The target is a quercetin dioxygenase-like cupin family protein from Granulicella aggregans, possibly just one domain of it. The site spans several strands and the loops around them, mixing hydrophobic patches, a run of histidines and charges of both signs.

Target sequence: MPTSMPAAFALCLILSATPFVAHAQAASSPAPPASTHRITQFENDAVKVWRTTIQPGTPLPLHHHDHPRVLIALAPGTLKIVEESGDTKTINLKVGEAYWLPAMPAGALHQDVNASGQPIEVMVVELEKEN

The starting binder, an 87-residue helical miniprotein: QRRQQLRRARRTQRDMQRMLRRFREYQERNAGKNTPQVRQVAAQIVEAERKLAELEAFIAIVEAGAFTGDAEEFRRQMNYFEDFTLV

All the structures and binding changes here are computational predictions, and none has been checked by measurement. Each variant makes its swaps on the binder and is compared with the working design, meaning the best one so far.

Start with Tyr26 to Phe in helix 1, where the tyrosine rests against target Glu84 and Leu109. This variant's predicted affinity roughly matches the working design's. Phe keeps both contacts, so the hydroxyl seems dispensable. Tyr stays.

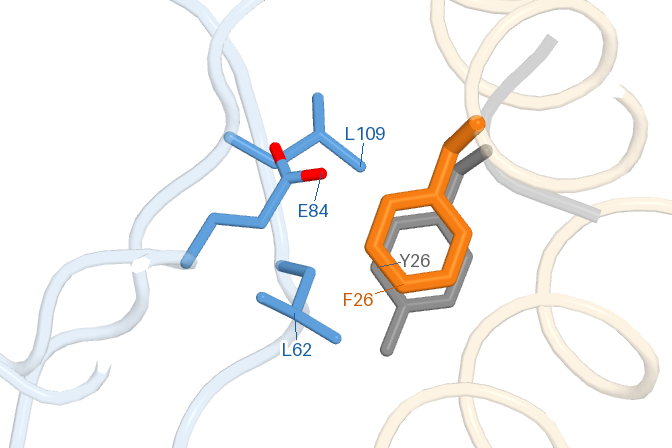
Tyr26 to Phe beside target Leu62, Glu84 and Leu109, with the old side chain gray, the new one orange and target residues blue. Each close-up shows one of several predicted models, with close polar atoms joined by dashes; some don't hold up in repeat predictions, and the text doesn't count them.

Next come Arg8 to Tyr and Asn79 to Leu. Arg8 in helix 1 touches target Thr40 and salt-bridges Glu43, while Asn79 in helix 3 touches target Ile39 and hydrogen-bonds to Thr40. If tested, the pair should come out behind. The pose shifts, and both new side chains offer only packing. Losing the polar links may be the cost, though neither swap can be singled out.

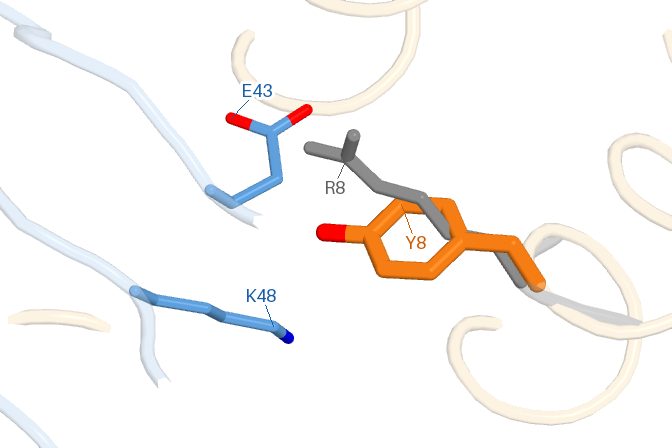
Arg8 to Tyr near target Glu43 and Lys48, with the old binder laid onto the new pose.

Re: Thr85 to Asn in the C-terminal tail, where Thr touches target His65 and its backbone hydrogen-bonds to Arg38. The variant is predicted to bind about as tightly as before. The His65 contact goes but the backbone bond survives, which suggests the side chain matters little.

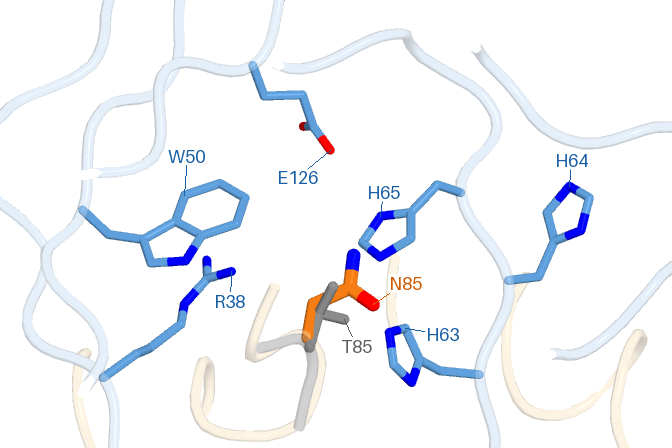
Thr85 to Asn with target Arg38, Trp50 and His63 to His65.

Gln44 in helix 2 lies against target Pro61 and hydrogen-bonds to the backbone of Leu62. Here's what Gln44 to Trp does: it sharply lowers predicted affinity. Trp covers target Leu60, Pro61 and Leu62 but loses the hydrogen bond, and binder Phe23 and Gln40 lose their original packing partners. The ring probably crowds a spot better suited to a slim polar side chain.

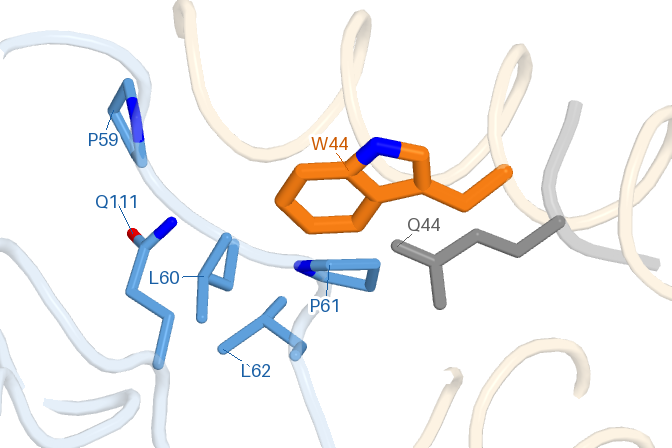
Gln44 to Trp against target Pro59 to Leu62 and Gln111.

Arg8 to Asp replaces the arginine paired with target Glu43, and Phe84 to Leu changes a tail residue that only grazes target His63. Placed in the working design, they leave predicted binding about where it was. The pose shifts, Asp8 sits near the like-charged Glu43, and Leu84 finds no lasting partner. That salt bridge looks optional, unless the swaps offset each other.

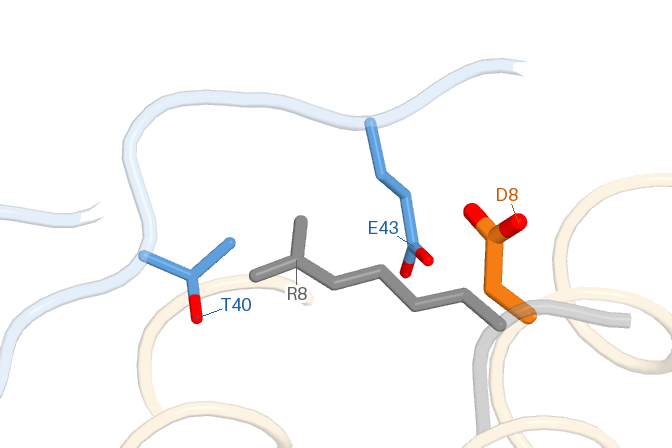
Arg8 to Asp near target Thr40 and Glu43.

Now take Arg75 to Leu with Asp83 to Leu. Arg75 in helix 3 brushes target Thr40 and Gln41, and Asp83 in the tail hydrogen-bonds to the backbone of target Arg38. Predicted affinity decreases. Neither leucine holds a contact, and the lost hydrogen bond is a plausible but unisolated cause.

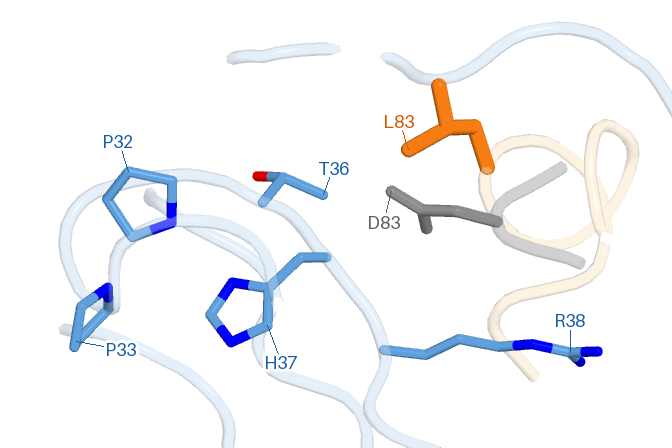
Asp83 to Leu near target Thr36, His37 and Arg38.

Another variant combines Arg22 to Tyr and Val41 to Ile. Arg22 in helix 1 touches target His64 and Gly107 and salt-bridges Asp66, while Val41 in helix 2 sits on target Leu62. If tested, this one should come out ahead. In a shifted pose, Tyr22 lies across His64, Ala106 and Gly107, and Ile41 stays on Leu62. Better packing may outweigh several lost salt bridges, but the credit belongs to the pair. Both swaps enter the working design.

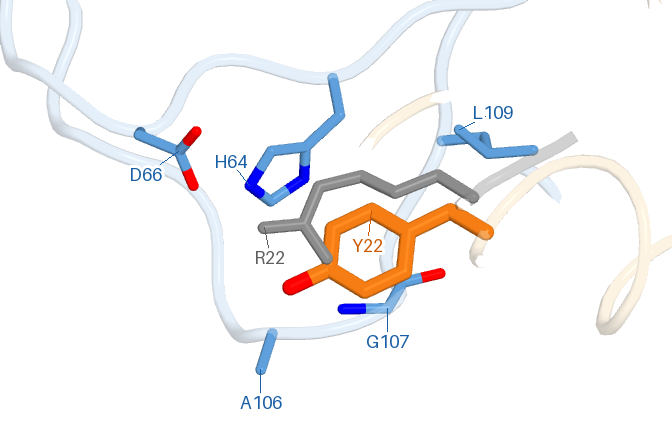
Arg22 to Tyr among target His64, Asp66, Ala106, Gly107 and Leu109.

Re: Gln37 to Leu in helix 2, where the glutamine now hydrogen-bonds to target Gln111. Binding is predicted to be about equally tight. Leu leans on target Leu62 instead, apparently an even trade of a hydrogen bond for hydrophobic contact. Gln stays.

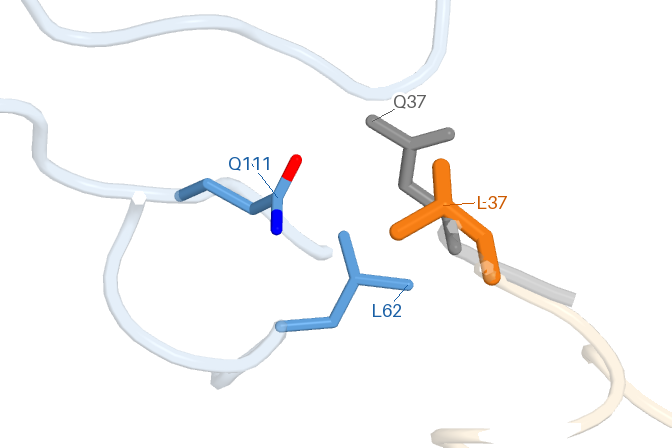
Gln37 to Leu beside target Leu62 and Gln111.

Arg18 in helix 1 salt-bridges target Asp66. Here's what Arg18 to Tyr does: it keeps predicted affinity roughly unchanged. Tyr18 has no stable contact, but the pose shifts, letting binder Tyr22 hydrogen-bond to Asp66 and binder Arg11 and Asp15 regain salt bridges. These may compensate. Arg is retained.

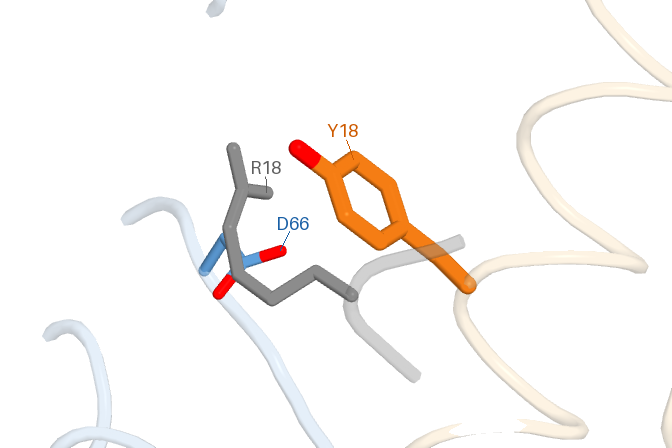
Arg18 to Tyr near target Asp66.

Asp15 to Asn removes a helix 1 charge close to target Asp66, and its companion, Lys51 to Glu, changes a helix 2 residue with no regular target contact. Together they shift predicted binding unfavorably. The binder takes a different pose, with Asn15 just brushing target Lys48 and Glu51 still unengaged. These contacts don't explain the result.

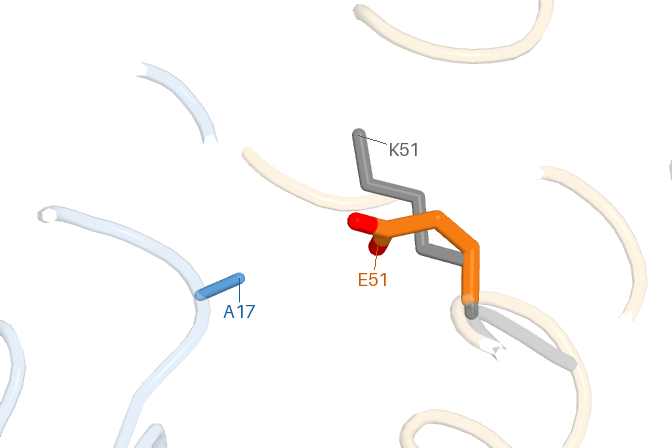
Lys51 to Glu with target Ala17, the old binder laid onto the new pose.

Consider Tyr26 to Ile plus Gln37 to Asn. Tyr26 now touches target Leu62, Glu84 and Leu109, and Gln37 bonds to target Gln111. Predicted affinity drops a long way. The pose shifts, Ile26 misses Leu62, Asn37 loses Gln111, and binder Arg29 loses its bond to target Gly107. Since Phe26 and Leu37 were each tolerated, losing the ring, introducing a short polar residue at 37, or both could be responsible.

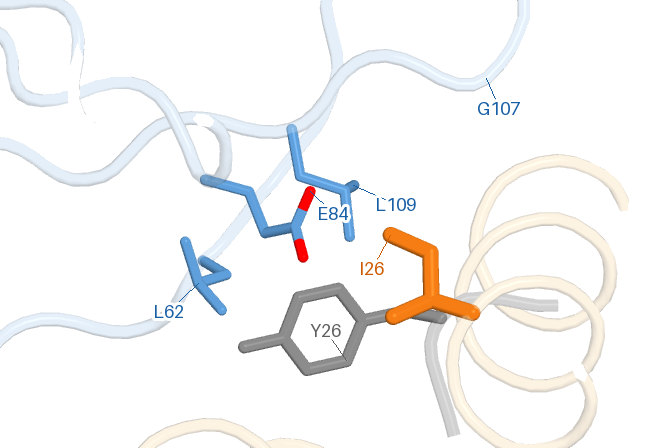
Tyr26 to Ile among target Leu62, Glu84, Gly107 and Leu109.

Arg29 in helix 1 salt-bridges target Glu84 and hydrogen-bonds to the backbone of Gly107. If Arg29 to Tyr is tested, it should fall behind the working design. The pose shifts and Tyr holds neither partner, probably because it lacks arginine's charge and multiple hydrogen-bond donors.

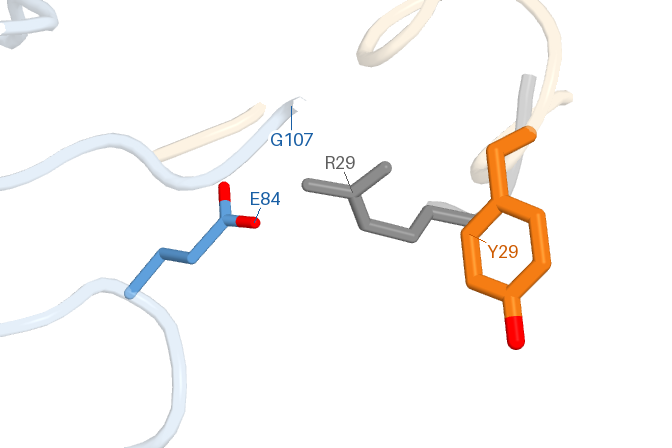
Arg29 to Tyr near target Glu84 and Gly107.

Re: Phe84 to Ala, at the tail position that skims target His63. The variant is expected to bind much like the working design. With the pose shifted, Ala only grazes target Arg38 and Pro61, so the ring seems to contribute little here. Phe stays.

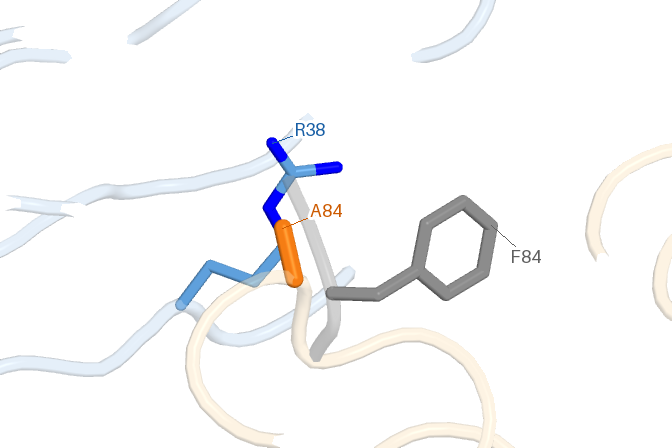
Phe84 to Ala near target Arg38, with the old binder laid onto the new pose.

Binder Asn79 currently hydrogen-bonds to the backbones of target Arg38 and Thr40, and to the Thr40 side chain. Here's what Asn79 to Asp does: it raises predicted affinity by a large margin. Asp keeps the Thr40 bonds, packs against Ile39 and adds a salt bridge to Arg38. The likely advantage is a complementary charge in nearly the same shape, whereas the earlier Leu could form none of these polar links. Asp79 is carried forward.

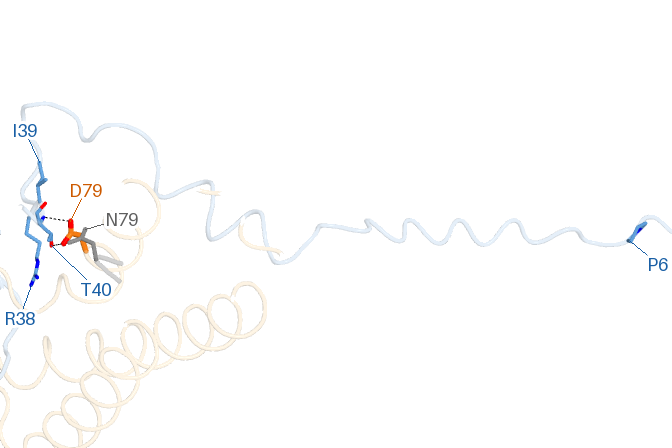
Asn79 to Asp beside target Arg38, Ile39 and Thr40.

Arg29 to Tyr comes up again, with the arginine still holding target Glu84 and Gly107. Placed in the updated working design, it moves predicted binding unfavorably. Tyr again makes no lasting contact, strengthening the inference that arginine's polar links matter.

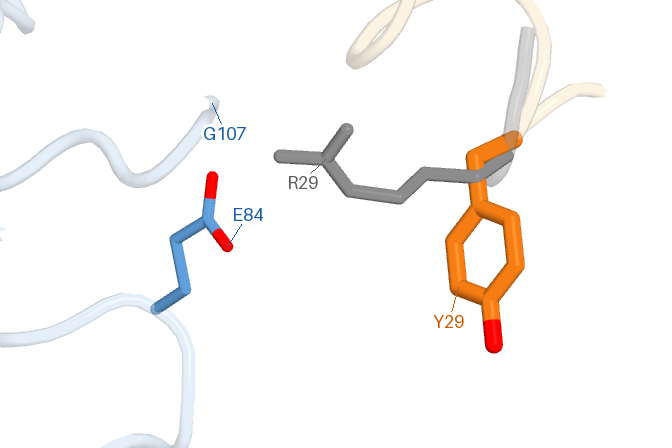
Arg29 to Tyr in the Asp79 design, near target Glu84 and Gly107.

Glu82 to Arg reverses a helix 3 charge that salt-bridges target Arg38. This variant's predicted affinity increases. Arg82 packs along Arg38 despite their like charges and salt-bridges target Glu43, while binder Asp15 regains target Lys48. With Asp79 already pairing with Arg38, position 82 is plausibly more useful serving Glu43. The swap is kept.

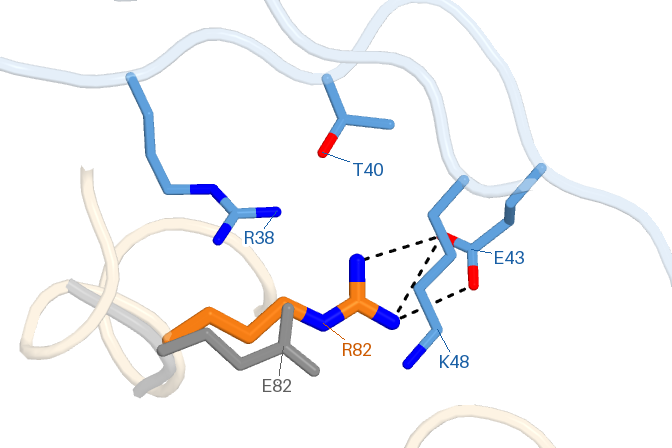
Glu82 to Arg among target Arg38, Thr40, Glu43 and Lys48.

The best design overall therefore carries Arg22 to Tyr, Val41 to Ile, Asn79 to Asp and Glu82 to Arg. It is predicted to bind far better than the start, with a confidently modelled interface.

Final sequence: QRRQQLRRARRTQRDMQRMLRYFREYQERNAGKNTPQVRQIAAQIVEAERKLAELEAFIAIVEAGAFTGDAEEFRRQMDYFRDFTLV

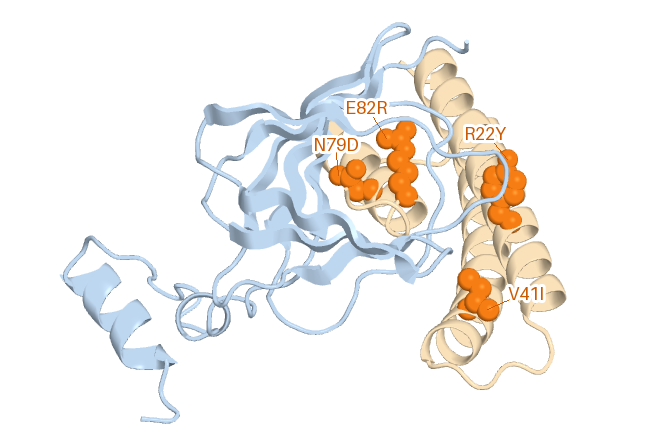
The final complex, with the target pale blue, the binder pale orange and side chains that differ from the start as orange spheres.

So what does this target want? Along its Arg38 to Glu43 stretch, the predictions favor a short acid at binder position 79 and, alongside it, Arg at 82. At the loops, they favor Arg29 for target Glu84 and Gly107, Gln44 for the target Leu62 backbone, and Tyr22 with Ile41 as a pair. An aromatic ring at 26 is the safer choice, and 37 accepts Gln or Leu. Binder Leu86 and Val87 supply hydrophobic packing and backbone bonds to the target's strands, though neither was varied. Binder positions 18, 84 and 85 tolerate the swaps tried.

The predictions argue against Trp at 44, Tyr at 29, and shortening 26 and 37 together. They also disfavor the paired swaps that put Leu in place of the hydrogen-bonding residues at 79 or 83.